Fitting a minibinder to a CENP-V/GFA domain, one edit at a time

A surface that mixes oily and charged groups poses an awkward chemical problem. Nonpolar side chains favor burial, while charges and hydrogen-bonding groups pay a price for leaving water unless they find a partner. The site on this CENP-V/GFA domain-containing protein from Sphingomonadales was such a mixture, and the binder was a helical protein of 81 residues. All structures and effects on binding described here came from a prediction model, with none measured in a laboratory.

Target sequence: MPTTITGGCRCGQLRYRFEQDGPLLNYCCHCIDCQKSTASAFADQVIVSTDALTLTGRNMTFSTERPSGGTTINRHCPDCFSRVCNANTVYPAMTIVRGGTLDDPSGLEPFAHMWSSRKRSWIAIDHGVPTFPESPDPAEFMRLAMARRAG

Starting binder sequence: NEREEFREVLALIREILEIAKGMSESMREAAREILRELMEAIRSGEMSPEEGKSFLRDLHPIAEMQLYFKEEEEEEKRRKR

In silico complex, binder last:
Amino acid sequence: MPTTITGGCRCGQLRYRFEQDGPLLNYCCHCIDCQKSTASAFADQVIVSTDALTLTGRNMTFSTERPSGGTTINRHCPDCFSRVCNANTVYPAMTIVRGGTLDDPSGLEPFAHMWSSRKRSWIAIDHGVPTFPESPDPAEFMRLAMARRAG
Amino acid sequence: NEREEFREVLALIREILEIAKGMSESMREAAREILRELMEAIRSGEMSPEEGKSFLRDLHPIAEMQLYFKEEEEEEKRRKR
């Protein structure tokens, strides 16, 4: 039975919602880029189909060209600067929502951790959660995500 | 209606198979395995066509993620501080 998931920026002006059938599909990336972009220990990345996501309120986009081709489009609140999500022009079906912007974060149980070779030593990863020193094999990641989706 | 929902399931499957053509053999095999299991669940009645559409909407972005991981890996290697 699908659940409506909501979230938004720190000040409440930029909001989003999406329908989720089953558990949230989130993973944690411990790479240095994610540490810097979140100003934290890692990024909690929630995978959402772009067509399922509805934004309300004003948002400001910030675009970054990638050396490998596409453009990353980041969506921020213009008032408080919180980034709530990002997408990419090469794989437009996927939008990544920042898990820390969910109204109810209790469902954030990552199905995988990646770039654990860069993880802060004081972060403990739950036993049994798949963990990759760098980027995972894409086929294995897909199987893990869809196994999580199936419940 | 149910006939329209089933047509939409087939259309989504076709899209994912097209994406898989541009992927590694291991990705194509994983996608085909997942899609086979999905279709069997729909044919057996364990899953409705509407539930199948919801599942496929999640599979689509996941299948595209190999490009995302490639970009993230290249960026992380540049940040060697």
């Amino acid at each position: 039975m699908p659940t409506t998931i909501t979230g938004g920026c720190r000040c409440g002006q930029l909001r989003y919602r999406f329908e989720q059938d089953g558990p949230l599909l989130n993973y944690c990336c411990h790479c240095i880029d994610c540490q810097k972009s979140t100003a934290s220990a890692f990024a909690d990345q929630v995978i959402v189909s772009t067509d399922a996501l509805t934004l309300t309120g004003r948002n400001m986009t910030f675009s970054t060209e990638r050396p490998s081709g596409g453009t990353t489009i980041n969506r921020h609140c213009p008032d408080c600067f919180s980034r709530v999500c990002n997408a990419n022009t090469v794989y437009p079906a996927m939008t990544i929502v920042r898990g820390g912007t969910l109204d109810d974060p209790s469902g954030l149980e990552p199905f995988a951790h990646m770039w654990s070779s860069r993880k802060r030593s004081w972060i403990a990863i739950d036993h049994g959660v798949p963990t990759f020193p760098e980027s995972p094999d894409p086929a294995e990641f897909m199987r893990l995500a869809m196994a999580r989706r199936a419940g | 209606n149910e006939r329209e929902e089933f047509r939409e399931v087939l259309a989504l499957i076709r899209e994912i198979l097209e994406i898989a053509k541009g992927m590694s053999e291991s990705m194509r095999e994983a996608a085909r395995e997942i899609l086979r299991e999905l279709m069997e669940a729909i044919r057996s009645g364990e899953m409705s066509p509407e539930e199948g559409k919801s599942f496929l909407r999640d599979l689509h972005p996941i299948a595209e993620m190999q490009l995302y991981f490639k970009e993230e890996e290249e960026e992380e290697k540049r940040r060697k501080r």

At the start, the binder's second and third helices lay against a target helix bearing M142, M146 and R149. The third helix continued past the target's I47, Y91 and M94 and ended in an acidic stretch near the target's R66 and R118. Every edit was made to the binder and compared with the incumbent, the best design up to that round.

Round 1 tried R57V and produced a far poorer predicted binder. R57, in the third helix, had only grazed the target's S49, and the variant could not be placed on the target with confidence. So slight a contact does not explain the loss. Valine branches at its beta carbon, which suits helices poorly, so the cost may have arisen within the binder.

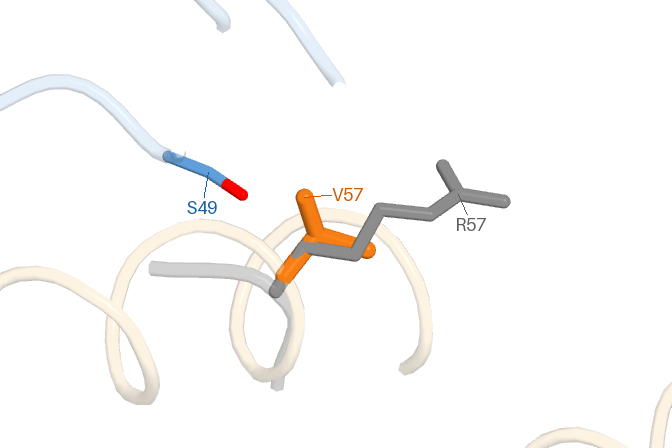
R57V laid onto the earlier design's pose near target S49, with the old side chain gray, the new one orange and target residues blue. Each close-up shows one of several predicted models, with close polar atoms joined by dashes; the text counts only contacts that most of the models share.

In round 2, F55N gave a much poorer predicted binder, with no reliable binding pose. The ring of F55 had rested against the target's M146 and R149. Methionine and the hydrocarbon stem of arginine both make good neighbors for an aromatic ring, and a small polar amide probably could not cover them.

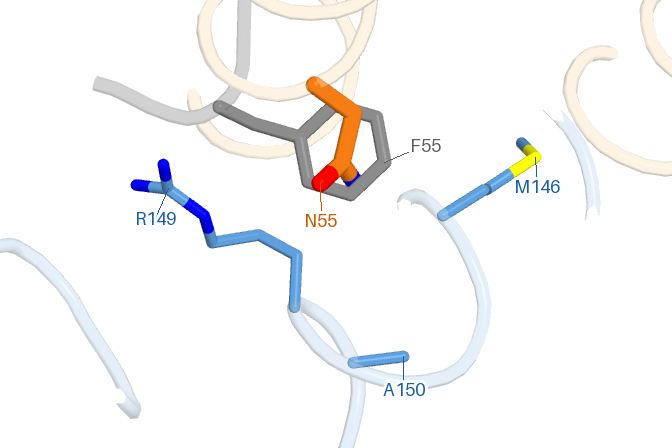
F55N beside target M146, R149 and A150.

Round 3 made I34V in the second helix, and the result was a far poorer predicted binder. I34 had packed against the target's M142 and M146, whereas the valine variant yielded no trustworthy complex. Valine is just one carbon smaller, which suggests that reach mattered at this methionine patch.

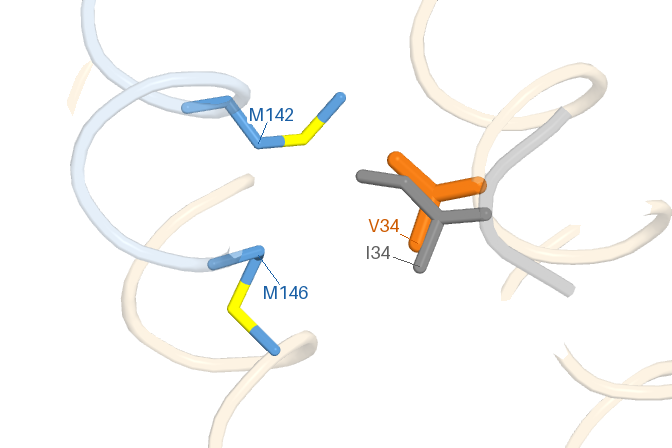
I34V next to target M142 and M146.

E64K, in round 4, made the design a much poorer predicted binder. E64 had leaned on the target's Y91 and formed a hydrogen bond with the backbone of target A93. With lysine, the binding arrangement became uncertain. Lysine's positive tip cannot accept a hydrogen bond and may have fitted badly against this loop.

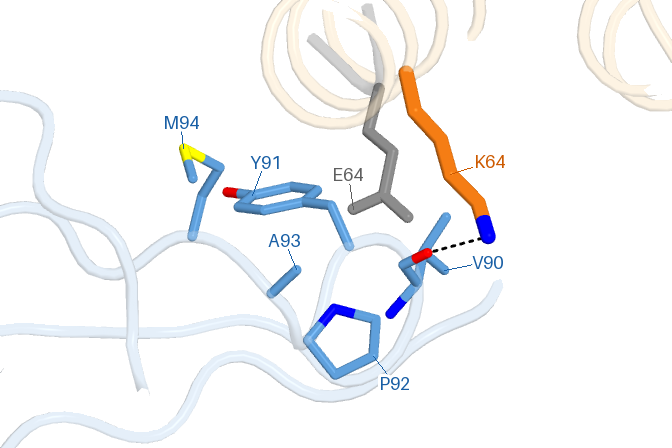
E64K at the target loop around Y91 and A93.

Round 5 tested E64H, which was a better predicted binder and became the incumbent. Histidine kept the contact with target Y91 but lacked the hydrogen bond to target A93, so that bond was evidently dispensable. Elsewhere, binder A30, P61 and E74 gained contacts with target A139, I47 and P67, respectively. A largely neutral polar group may have suited the loop better than either charge.

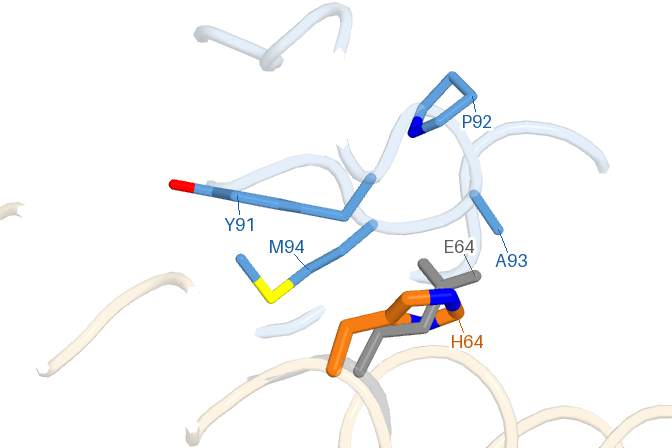
E64H with target Y91, P92, A93 and M94.

With P61A, round 6 yielded a better predicted binder, and the edit was carried forward. P61 had touched the target's I47, S49 and M94. Alanine retained S49 and M94, while binder H60 and H64 settled against target A93. Proline lacks the backbone NH that a helix uses for hydrogen bonding, so alanine plausibly made the third helix more regular while staying small enough to fit.

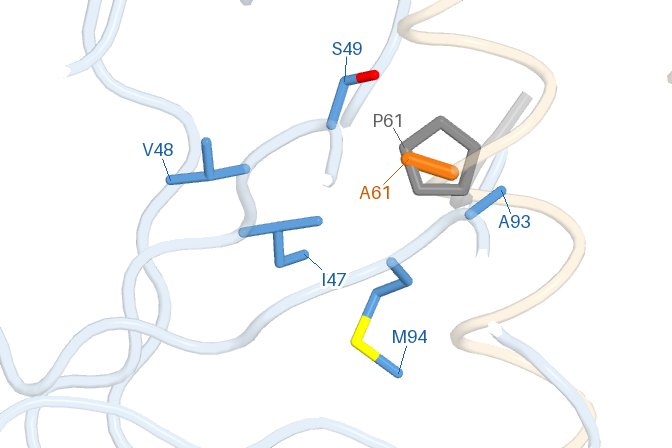
P61A facing target I47, S49 and M94.

Round 7 introduced A61F, a far poorer predicted binder than the incumbent. The ring added the target's I47, V48 and A93 to alanine's contacts. However, binder D58 lost its packing on target L25 and R149, and binder H60 left target A93. The bulky side chain seems to have wedged its neighbors away, a reminder that more contact at one position need not improve the overall fit.

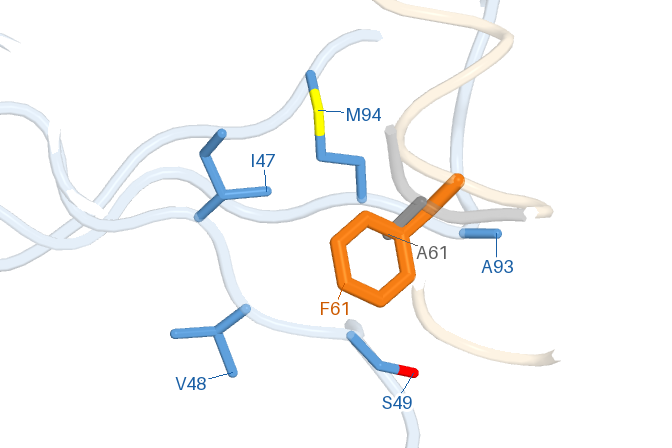
A61F among target I47, V48, S49, A93 and M94.

Round 8's D58N left the design a poorer predicted binder. D58 had formed a salt bridge with the target's R149 and packed against target L25. Asparagine stayed on L25, touched target M146 and made hydrogen bonds to target Q20 and R149. Since the two side chains are similar in shape, the likeliest cause was the missing negative charge, which neutral hydrogen bonds did not make up for.

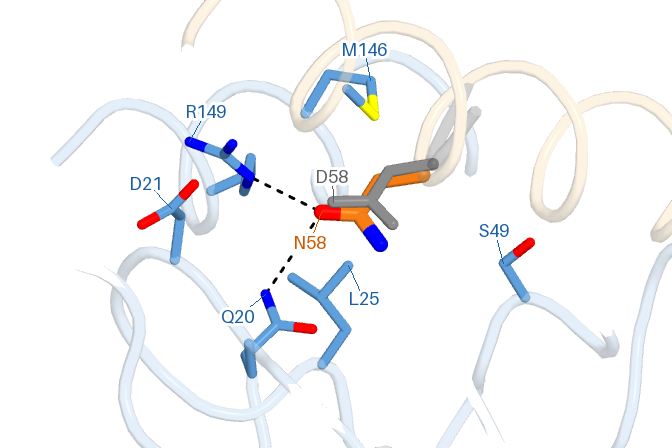
D58N near target Q20, L25, M146 and R149.

Y68Q, in round 9, was about an equal predicted binder and was not kept. Glutamine packed against the target's Y91 and M94 just as tyrosine had. In this incumbent, the position apparently did not require an aromatic ring.

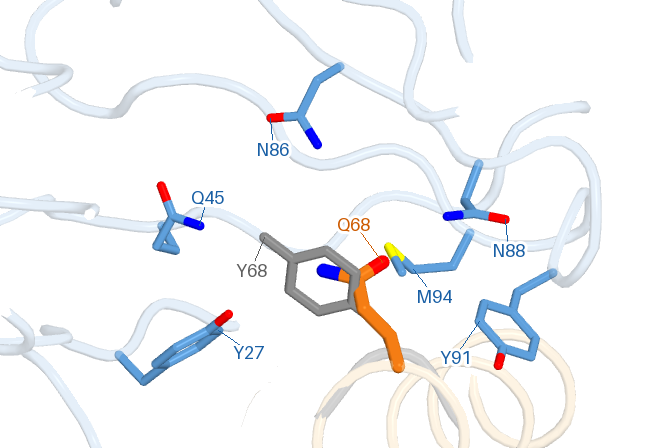
Y68Q alongside target Y27, Y91 and M94.

Round 10 tried I34T and gave a poorer predicted binder. Where isoleucine had packed on the target's M142 and M146, threonine merely brushed M146. Like valine, it probably fell short of the methionines. Its milder penalty does not show that threonine was preferable to valine, because the two were tested in different incumbents.

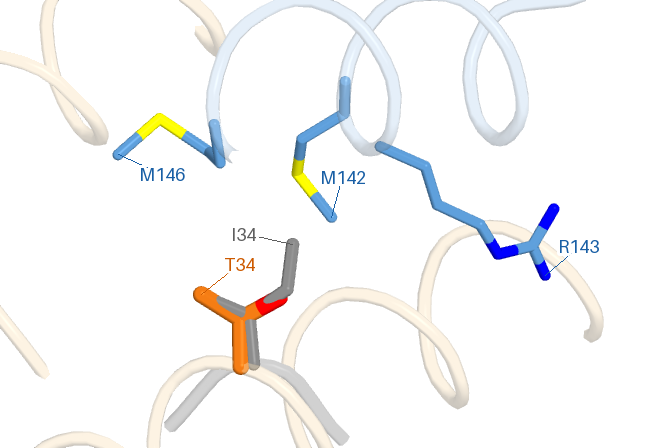
I34T opposite target M142, R143 and M146.

In round 11, H64Q made a comparable predicted binder, and histidine stayed. By then H64 packed along the target's Y91, P92 and A93, with hydrogen bonds to the backbone of Y91 and A93. Glutamine kept the packing on Y91 and A93 and the bond to A93. That fitted the idea that this loop favored a neutral polar partner, with or without a ring.

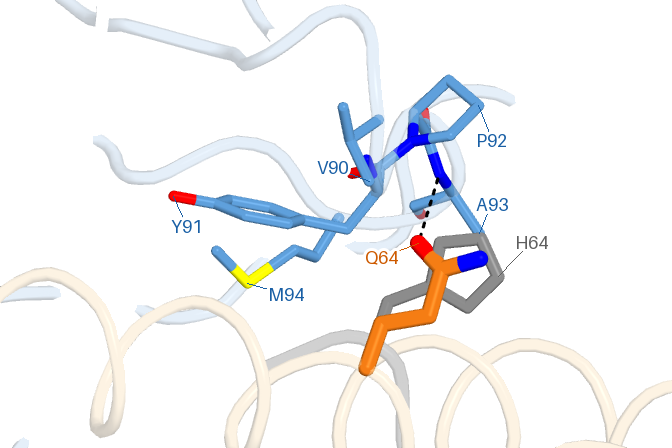
H64Q against target Y91, P92 and A93.

E71F, the edit in round 12, produced a poorer predicted binder. E71, late in the third helix, had hydrogen-bonded to the side chain and backbone of target S68 and to target Y91. Phenylalanine still packed against the target's R66, S68 and Y91 but made none of those bonds. It probably covered polar groups without offering them a partner.

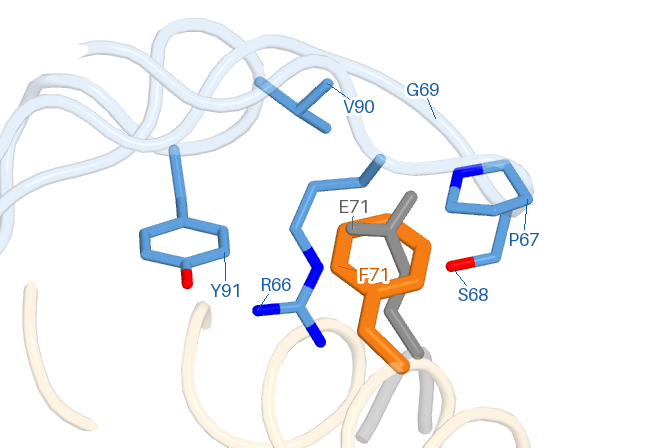
E71F surrounded by target R66, S68 and Y91.

Round 13 tested E71Q, which was neither a better nor a poorer predicted binder and was set aside. Glutamine preserved hydrogen bonds to the target's S68 and Y91 and added others to target R66, N88 and the backbone of G69. Hydrogen bonding thus seemed to matter more here than charge, although extra bonds brought no clear gain.

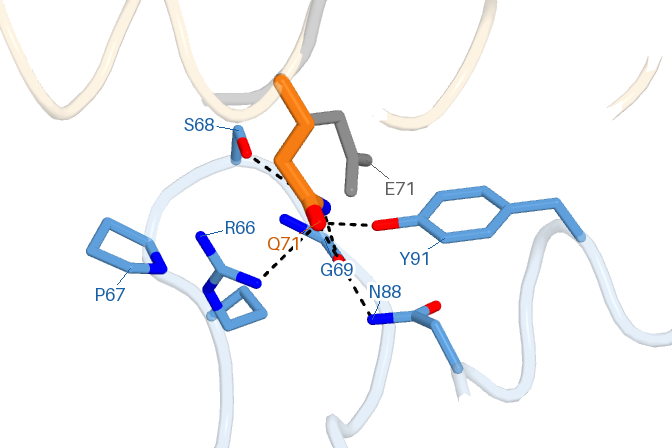
E71Q with target R66, S68, G69, N88 and Y91.

A31M gave an essentially unchanged predicted binder in round 14, so the incumbent stood. A31, in the second helix, had scarcely reached the target's M142, and methionine packed against it. Meanwhile binder H64 lost its packing on target P92 and A93, which may have offset any benefit.

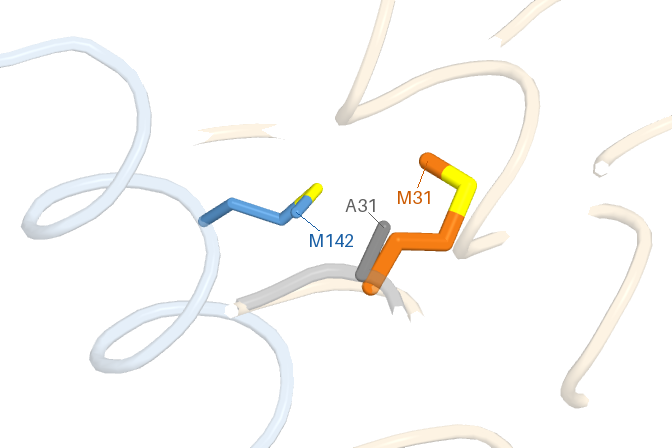
A31M beside target M142.

Round 15 made I62D, a far poorer predicted binder with no dependable pose. I62 had sat among the target's I47, M142, A145 and M146, all nonpolar. Aspartate would have had to shed its water there with no opposite charge in the pocket, the likely reason for the large loss.

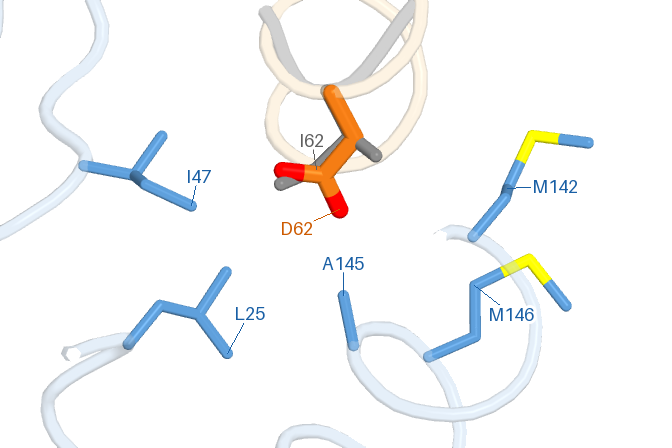
I62D amid target I47, M142, A145 and M146.

From E71D, round 16 obtained a better predicted binder and a new incumbent. Aspartate kept glutamate's hydrogen bonds to the target's S68 and Y91, added packing on target P67, and formed a hydrogen bond from its own backbone to target R66. Binder E75 and R78 also came into contact with target P67. The shorter side chain may have drawn the helix closer to this loop while preserving the polar bonds that phenylalanine had lacked.

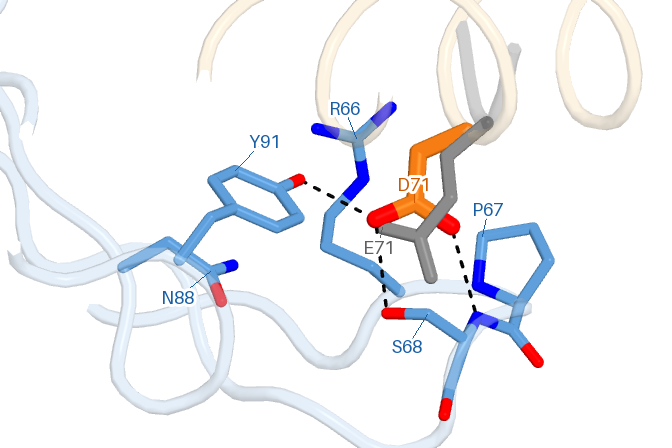
E71D with target R66, P67, S68 and Y91.

R57K, in round 17, was about as good a predicted binder as the incumbent and was not adopted. Arginine had only skimmed the target's S49, while lysine formed a salt bridge with target D51. Salt bridges open to water often contribute little. Taken with valine, the result suggested that a long, helix-friendly, positive side chain suited this position, whichever contact it made.

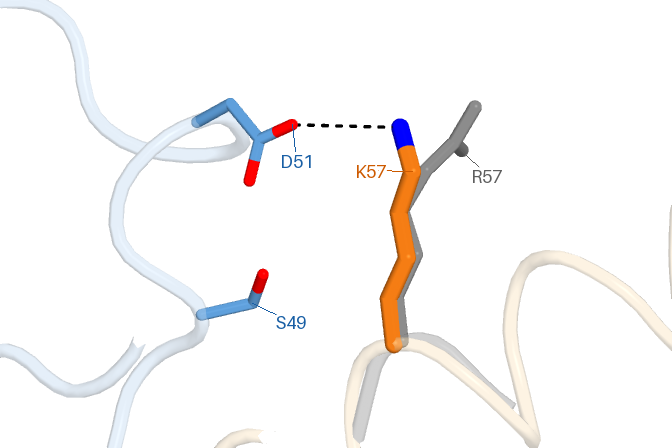
R57K near target S49 and D51.

Round 18 brought M65L, a better predicted binder that took over as incumbent. M65 had reached toward the target's Y27, I47, M94 and I96. Leucine instead packed against F141 and M142 on the target helix, and binder Y68 gained a hydrogen bond to target Y27. The more compact side chain may have fitted the helix face well while leaving room for that bond, though the two effects could not be separated.

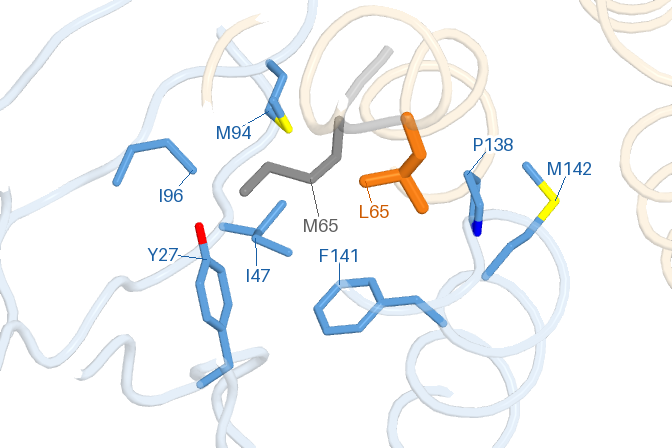
M65L between target Y27, I47, M94, F141 and M142.

In round 19, E73L made a much poorer predicted binder. E73 had packed on the target's W115, close to the like charge of target E134. Leucine kept the W115 contact and removed that repulsion, so the local contacts do not explain the outcome. Farther away, binder L65 lost target M142 and binder Y68 lost its bond to target Y27, hinting at an unfavorable shift along the helix.

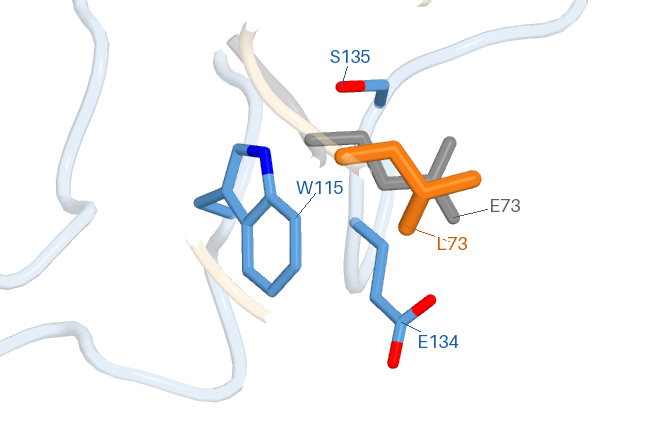
E73L next to target W115, E134 and S135.

The best design overall was the incumbent from round 18, carrying P61A/H64 in place of the original P61 and E64 together with L65 and D71, written in full as P61A/E64H/M65L/E71D. It was a far better predicted binder than the starting design, and its interface was modelled with confidence.

Final binder sequence: NEREEFREVLALIREILEIAKGMSESMREAAREILRELMEAIRSGEMSPEEGKSFLRDLHAIAHLQLYFKDEEEEEKRRKR

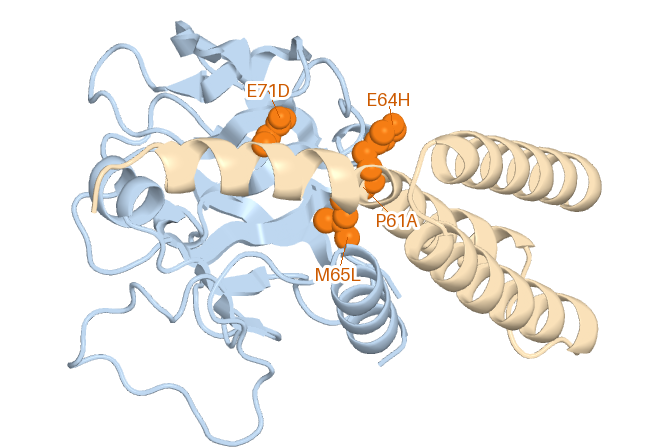
The whole final complex, with the target pale blue, the binder pale orange and the side chains that differ from the start as orange spheres.

The predictions favored a binder that covered the target's M142 and M146 and the neighboring I47 and F141 with well-sized nonpolar side chains, namely I34, F55, I62 and L65. Beside that patch, they favored the negative charge of binder D58 against target R149 and a small, helix-forming alanine at binder position 61. The target's Y91 loop was best served by histidine or glutamine at binder position 64, and its R66 to S68 loop by a short hydrogen-bonding aspartate at 71. Binder position 57 accepted arginine or lysine, and 31 and 68 each tolerated the one substitution tried. Binder F69 on target F141 and E76 on target R118 also contributed contacts but were never edited.

The predictions disfavored shortening binder I34, putting polar or charged groups at 55 or 62, neutralizing 58, and placing proline or a bulky ring at 61. They also went against valine at 57, a charged side chain at 64, especially lysine, and nonpolar replacements at 71 and 73. Overall, they favored modest changes that appeared to seat the long third helix more comfortably while preserving its nonpolar packing and polar partners.